# Side-chain substitutions in a minibinder against a protein arginine phosphatase

The target was the low molecular weight protein arginine phosphatase from an Anaerolineae bacterium.

Target sequence: MTKHILIVCLGNTCRSPMATALLNEIIRRHGQAGSIEVSSAGIWAQEGHPATPLAQRVMQERGLDISAHRSHLLKPQDVAAADVVVAMEKGIAEAIAIESPDQAGKVHTLADLADEAGDVQDPIGGSLDDYRRTADLLQAMLNRAYGRILVLLGLASSA

Starting minibinder sequence: MDEEDLRELREVFQELQEALETDSDNEEPRKAYQRYSELQFKFEEKYPDDESNRIFKDFYNELKRAFDKYVERRKEEAKRRRRRRQ

The predicted pose of the binder on its target:
Amino acid sequence: MTKHILIVCLGNTCRSPMATALLNEIIRRHGQAGSIEVSSAGIWAQEGHPATPLAQRVMQERGLDISAHRSHLLKPQDVAAADVVVAMEKGIAEAIAIESPDQAGKVHTLADLADEAGDVQDPIGGSLDDYRRTADLLQAMLNRAYGRILVLLGLASSA
Amino acid sequence: MDEEDLRELREVFQELQEALETDSDNEEPRKAYQRYSELQFKFEEKYPDDESNRIFKDFYNELKRAFDKYVERRKEEAKRRRRRRQ
């Protein structure tokens, strides 16, 4: 049975499309692409927007293509359908829990899953180097969080 | 960045700030954010220069602060509603 990870930021044009691409690469490298699907949304996303040009460029520098990404407004049914929800910020996780209190148990921040404090800051309006640093941070955090995510999905024992 | 475009962006951002400060539900802040983000997306493409990018970053820093306060207020309101119903 395929498990579903939903990655959520505010606008779904920077952090969550990059995180989705990076997480898919981690899943592929661990041989789990047939078992796990990843999608993304934004709690206030405008529907149908591409990822920002800088997000696309930074992913391209890493051999990843997110040009097909289109932003999606988070709906309660998206949260209900996901097995794990990963938010980029504590405030976003809390906003999801306010709107879907019966689903709050599946909602985590990437920072908590990676055993870090703080939020993944939005690089929007920043330089290419700011986007590169955000991508580096996301990749490191996702690698650290991956085992915990697998446990949450029921695909691994507590490591 | 053109003065007229900057004025428009400021006006839409001010509407977003006001919605985040006053509204007790999610709908008006979401709609205001969507209007703001649509303009910012267009203007980031139109004005790729460093000075304009600094302006966009300042707006995002302000948004982050306002959003976090808004979420804290919404949490307190949700707790109060549950207690009244119980």

All structures and effects described here were predicted by computation, and none was confirmed by experiment.

## Round 1: Glu38Ser and Glu44Ile

According to the prediction, the variant with Glu38Ser and Glu44Ile bound the target better than the starting design. Both positions lay in the binder's second helix. Glu38 had hydrogen-bonded to target His49, whereas serine only grazed target Gln46. Binder Glu44 had rested against target Ile124, and isoleucine kept that contact while also reaching Gly125.

A branched hydrocarbon probably suited this nonpolar stretch of loop better than a carboxylate, although the two substitutions were not tested apart. Both were carried forward.

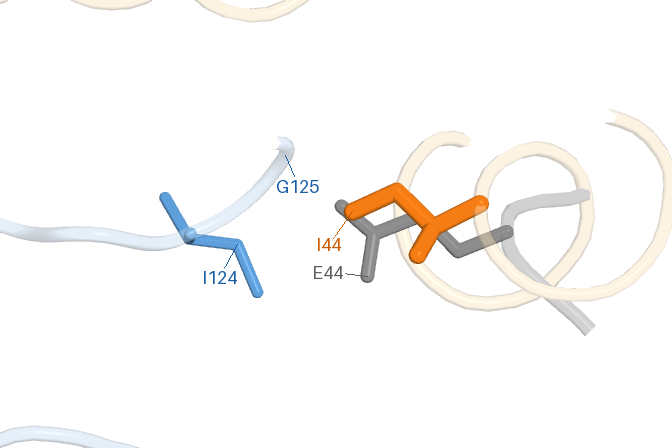
Glu44Ile beside target Ile124 and Gly125, with the old side chain in gray, the new one in orange and target residues in blue. Dashes in these pictures mark polar contacts in a single prediction; the description keeps to bonds found in a majority of the models.

## Round 2: Asn26Leu and Lys64Pro

The predicted effect of Asn26Leu with Lys64Pro was strongly unfavorable for binding, and neither was kept. In helix 2, leucine lost the hydrogen bond and packing that Asn26 had made with target Trp44. In helix 3, proline gave up the salt bridges from Lys64 to target Glu89 and Asp119.

Proline lacks a backbone amide hydrogen and tends to distort helices. That may explain why nearby binder residues also let go, Lys57 of target Asp130 and Tyr60 of target Asp122.

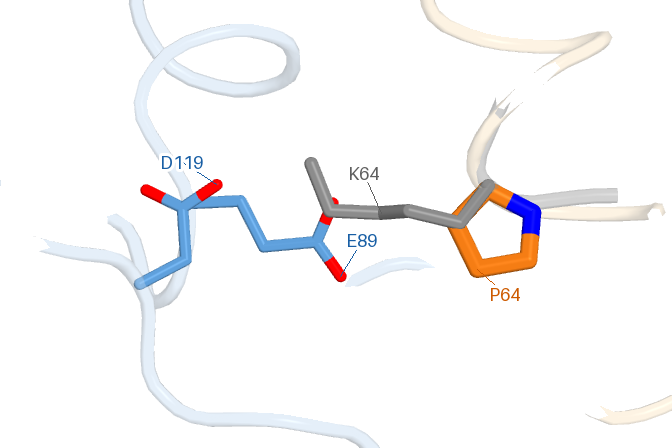
Lys64Pro with target Glu89 and Asp119.

## Round 3: Glu45Ser and Phe67Leu

The sequence containing Glu45Ser and Phe67Leu was predicted to bind far more loosely than the best design so far, and was set aside. From helix 3, Phe67 had nestled among target Leu10, Ile43, Trp44, Gly91 and Ile92. Leucine reached only Trp44. In helix 2, serine retained little of the contact between Glu45 and target Pro53.

An underfilled hydrophobic pocket was the likelier cause, since leucine lacks the reach and broad face of an aromatic ring.

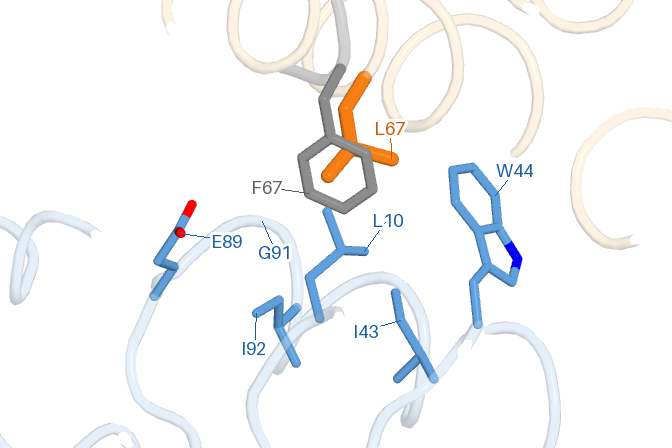
Phe67Leu among target Leu10, Ile43, Trp44, Gly91 and Ile92.

## Round 4: Gln34Met and Val71Arg

In the prediction, the Gln34Met and Val71Arg variant bound much worse than the best design so far, which stayed in place. Methionine, in helix 2, still lay against target Gln46 but lost the hydrogen bonds that Gln34 had made to that residue and to the backbone of target Ala45. Arginine, in helix 3, kept valine's contact with target Gly91 and added a salt bridge to Glu94.

Binder Phe67 also lost touch with target Ile92. The new charge pair apparently could not repay the lost hydrogen bonds and packing.

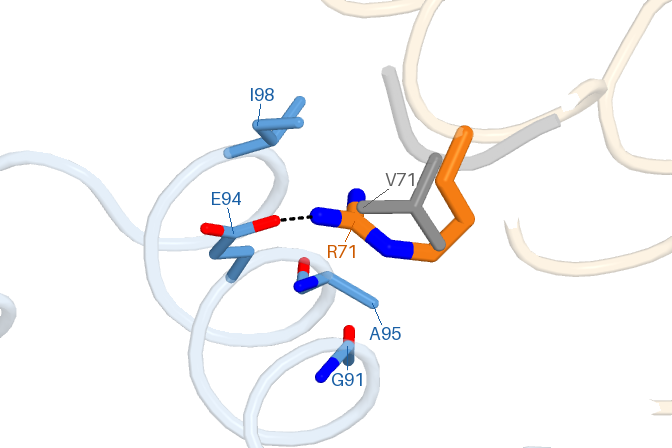
Val71Arg with target Gly91, Glu94, Ala95 and Ile98.

## Round 5: Pro29Leu and Glu45Trp

Together, Pro29Leu and Glu45Trp had a strongly unfavorable computed effect on binding and were discarded. Both helix 2 positions kept their target partners, Trp44 for position 29 and Pro53 for position 45, so the direct contacts did not explain the result.

Elsewhere, binder Asn26 and Tyr70 stopped packing against target Trp44, and binder Lys57 lost its salt bridge. The bulkier side chains may have shifted how the binder sat.

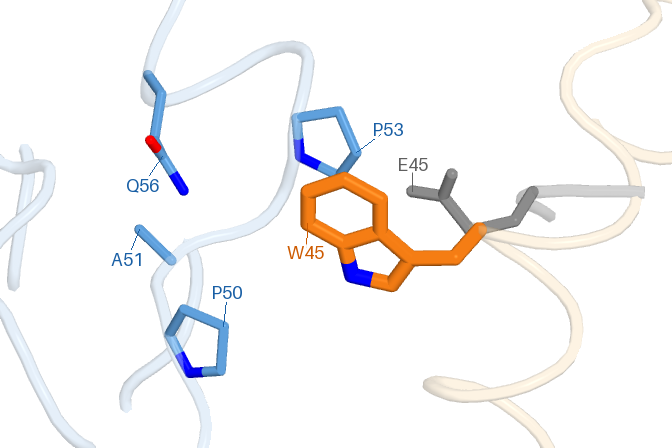
Glu45Trp near target Pro50, Ala51, Pro53 and Gln56.

## Round 6: Leu20Arg and Arg30Leu

The sequence containing Leu20Arg and Arg30Leu was modelled as binding much more loosely and was not retained. Leu20, in helix 1, had leaned on target Trp44, but arginine found no lasting partner. Arg30, in helix 2, had spanned target Trp44 and Leu73, while the shorter leucine touched only Trp44.

The exchange preserved the binder's composition but plausibly weakened the enclosure of the target's tryptophan, which also lost its packing with binder Asn26.

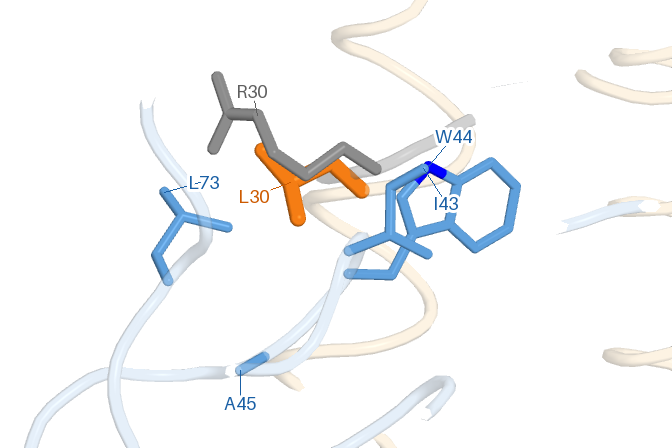
Arg30Leu with target Ile43, Trp44, Ala45 and Leu73.

## Round 7: Glu45Asp and Tyr70His

According to the prediction, the Glu45Asp and Tyr70His variant bound about as well as the best design so far, and did not replace it. Histidine, in helix 3, preserved tyrosine's contact with target Trp44, suggesting that another flat ring could serve there. The shorter aspartate no longer held target Pro53.

That loss seemed to cost little, which supported the suspicion that Phe67Leu had done most of the harm in round 3.

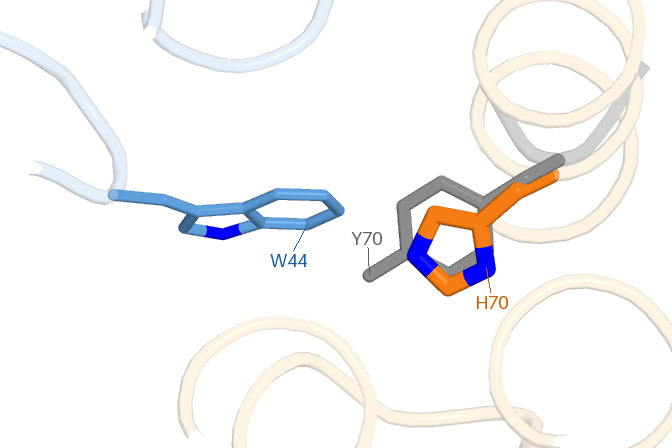
Tyr70His beside target Trp44.

## Round 8: Tyr33Phe and Lys57Arg

The predicted effect of Tyr33Phe with Lys57Arg was roughly neutral for binding, and the pair was not adopted. In helix 2, phenylalanine covered target Leu10, Gly11 and Trp44 as Tyr33 had, so the hydroxyl appeared dispensable. In helix 3, arginine traded lysine's salt bridge with target Asp130 for contact with Gly125. Either both changes mattered little or their effects cancelled.

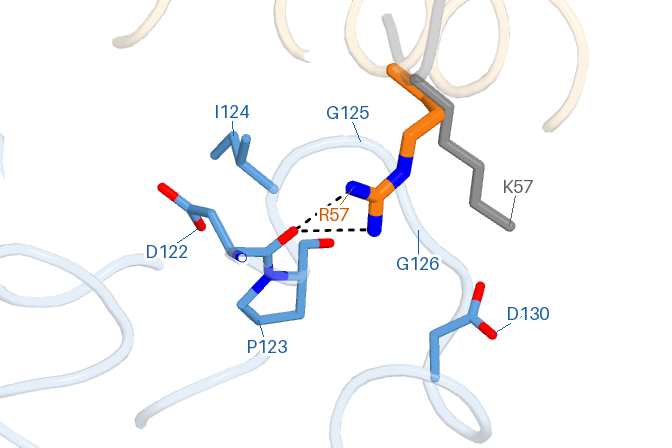
Lys57Arg with target Asp122 through Gly126 and Asp130.

## Round 9: Tyr33Arg and Phe67Ile

The sequence containing Tyr33Arg and Phe67Ile was predicted to bind far more loosely and was dropped. The binder could not be placed reliably on the target, so no new contacts could be assigned.

Both original rings had lain against target Leu10 and Trp44. Replacing one with a charged chain and the other with a smaller, branched one probably dismantled the hydrophobic center of the interface.

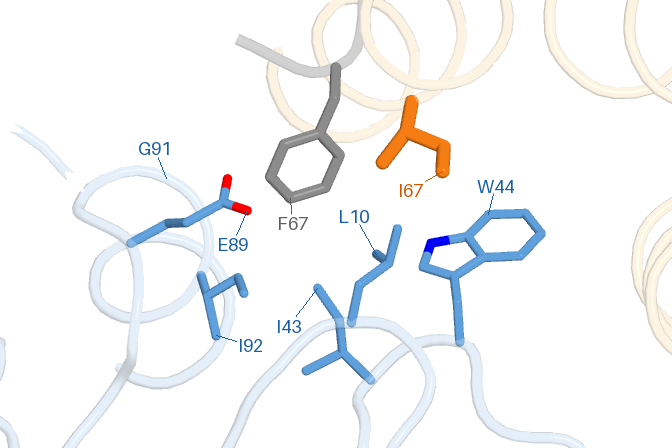
Phe67Ile with target Leu10, Ile43, Trp44, Gly91 and Ile92.

## Round 10: Asn26Thr and Arg35Glu

As modelled, the Asn26Thr and Arg35Glu variant bound much like the best design so far, which was retained. Threonine lost asparagine's hydrogen bond to target Trp44 and only brushed that residue and target Glu99. Position 35, also in helix 2, hardly met target Gln46 with either charge.

The hydrogen bond from binder Asn26 thus seemed expendable, pointing to Lys64Pro as the more probable source of the loss in round 2.

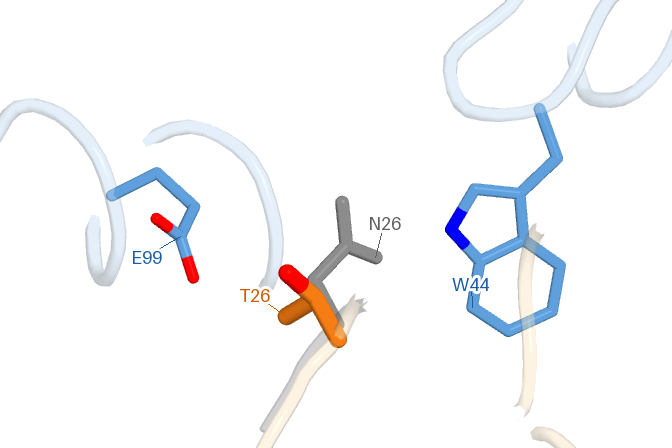
Asn26Thr with target Trp44 and Glu99.

## Round 11: Ile44Glu and Phe67Tyr

The computed effect of Ile44Glu with Phe67Tyr was unfavorable for binding, and neither was kept. Restoring glutamate at binder position 44 removed the contact with target Gly125 gained in round 1. Tyrosine at binder position 67 still met target Trp44, Gly91 and Ile92, but no longer Leu10 or Ile43.

A hydroxyl is costly to bury among nonpolar groups and may have displaced the ring, though the reversion could also have accounted for the decline.

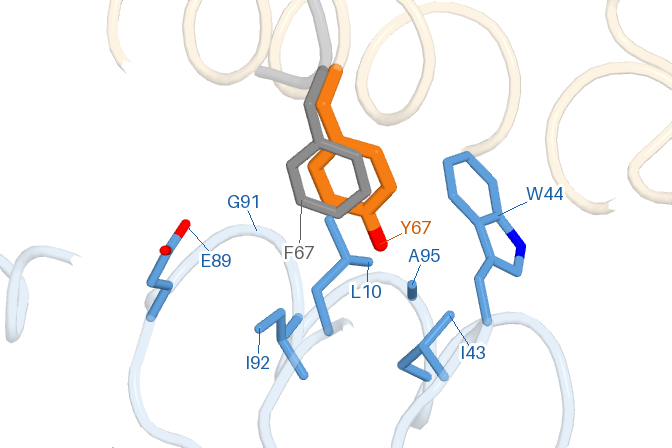
Phe67Tyr among target Leu10, Ile43, Trp44, Gly91 and Ile92.

## Round 12: Tyr33Trp and Lys75Tyr

The sequence containing Tyr33Trp and Lys75Tyr was predicted to bind more loosely and went no further. Tryptophan stayed against target Leu10 and Trp44 but lost Gly11. In helix 3, tyrosine kept lysine's packing with target Glu94 and Ile98 but, being uncharged, could not form the salt bridge to Glu94.

A poorer fit for the larger ring, the missing charge pair, or both could have been responsible.

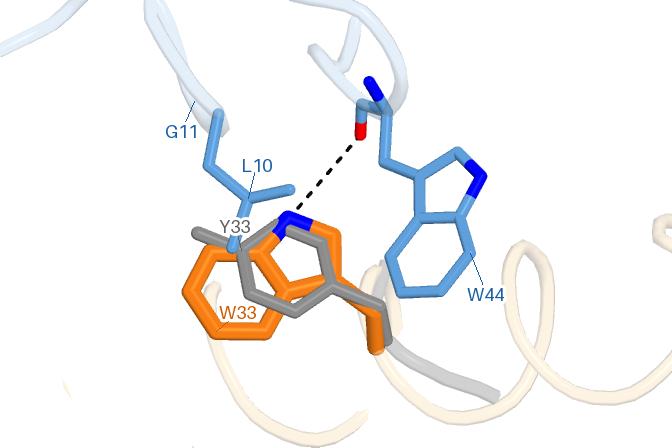
Tyr33Trp with target Leu10, Gly11 and Trp44.

## Round 13: Phe41Trp and Val71Lys

According to the prediction, the Phe41Trp and Val71Lys variant bound far worse than the best design so far, and it was rejected. In helix 2, Phe41 had touched target Thr52, and tryptophan spread across Pro50 to Pro53. Lysine merely kept valine's contact with target Gly91.

Meanwhile, binder Asn26 and Arg30 lost packing with target Trp44 and Leu73, respectively, and binder Gln34 lost a backbone hydrogen bond to target Gln46. The larger ring may have pried helix 2 away. Alternatively, a long cation may have fitted position 71 poorly, which would also agree with round 4.

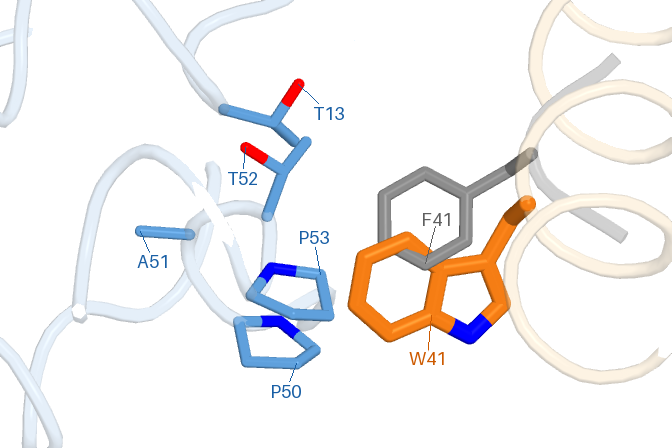
Phe41Trp with target Thr13 and Pro50 through Pro53.

## Round 14: Gln40Leu and Lys57Arg

The predicted effect of Gln40Leu with Lys57Arg was favorable for binding, and both were carried forward. Leucine, in helix 2, only skimmed target Ile124, as glutamine had. Arginine gave up the salt bridge to target Asp130, hydrogen-bonded to the target backbone at Asp122 and Ile124, and lay against Pro123 and Gly125.

A guanidinium group is well suited to bridging a loop's exposed carbonyls. However, the same arginine had made no such bonds in the roughly neutral round 8, so it could not take sole credit. Leucine may have helped by steadying the helices.

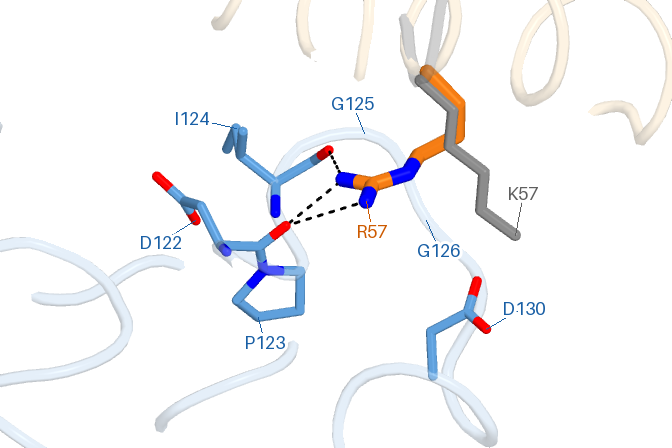
Lys57Arg with target Asp122 through Gly126 and Asp130.

## Round 15: Gln34Ser and Asn53Tyr

The sequence containing Gln34Ser and Asn53Tyr was predicted to bind more loosely than the best design so far, and was not kept. Serine hydrogen-bonded to target Gln46 but, like methionine in round 4, missed the backbone of target Ala45. In helix 3, tyrosine settled against target Gly125 and Gly126, which Asn53 had scarcely reached.

Binder Arg57 lost its hydrogen bond to target Ile124 and its contact with Gly125, suggesting that tyrosine competed for the same loop.

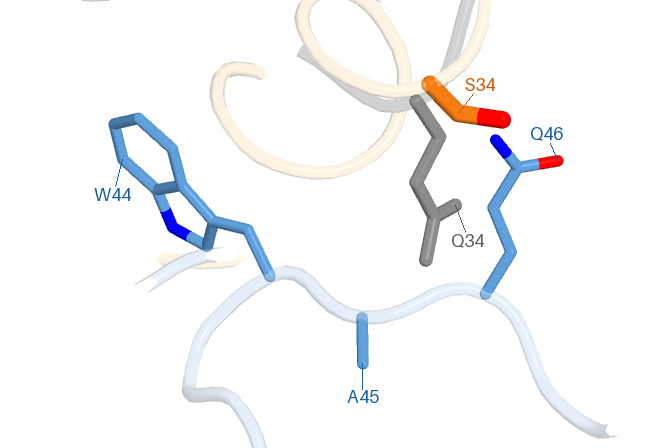
Gln34Ser with target Trp44, Ala45 and Gln46.

## The resulting design and what the target favored

The best design overall came from round 14 and carried Glu38Ser, Gln40Leu, Glu44Ile and Lys57Arg. It was predicted to bind better than the starting design, with a confidently modelled interface.

Final sequence: MDEEDLRELREVFQELQEALETDSDNEEPRKAYQRYSSLLFKFIEKYPDDESNRIFRDFYNELKRAFDKYVERRKEEAKRRRRRRQ

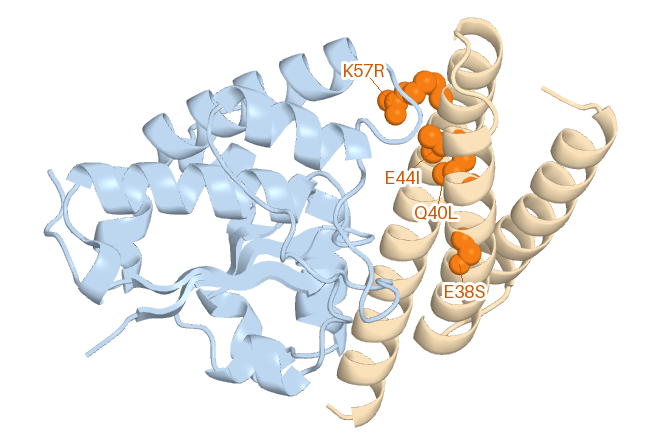
The final complex, with the target in pale blue, the binder in pale orange and side chains that differ from the start as orange spheres.

Because substitutions came in pairs, the preferences of single positions remained inferences. The predictions favored a snug enclosure of target Trp44 and Leu10, built on phenylalanine at binder position 67 and tyrosine or phenylalanine at 33. Binder Leu20, Pro29, Arg30 and a ring at 70 completed the cover over the tryptophan.

Around this center, they favored binder Gln34 for reaching the backbone of target Ala45, and cations at binder positions 64, 74 and 75 facing target Glu89, Asp119, Glu99 and Glu94. The target loop from Asp122 to Gly125 was best served by nonpolar Ile44 and hydrogen-bonding Arg57 on the binder, accompanied by Ser38 and Leu40.

The predictions disfavored binders that replaced Phe67 or Gln34, put proline at 64, or placed long cations at 20, 33 or 71. They also disfavored designs with added bulk at 29, 33, 41, 45 or 53, where even a broader local contact came with losses elsewhere.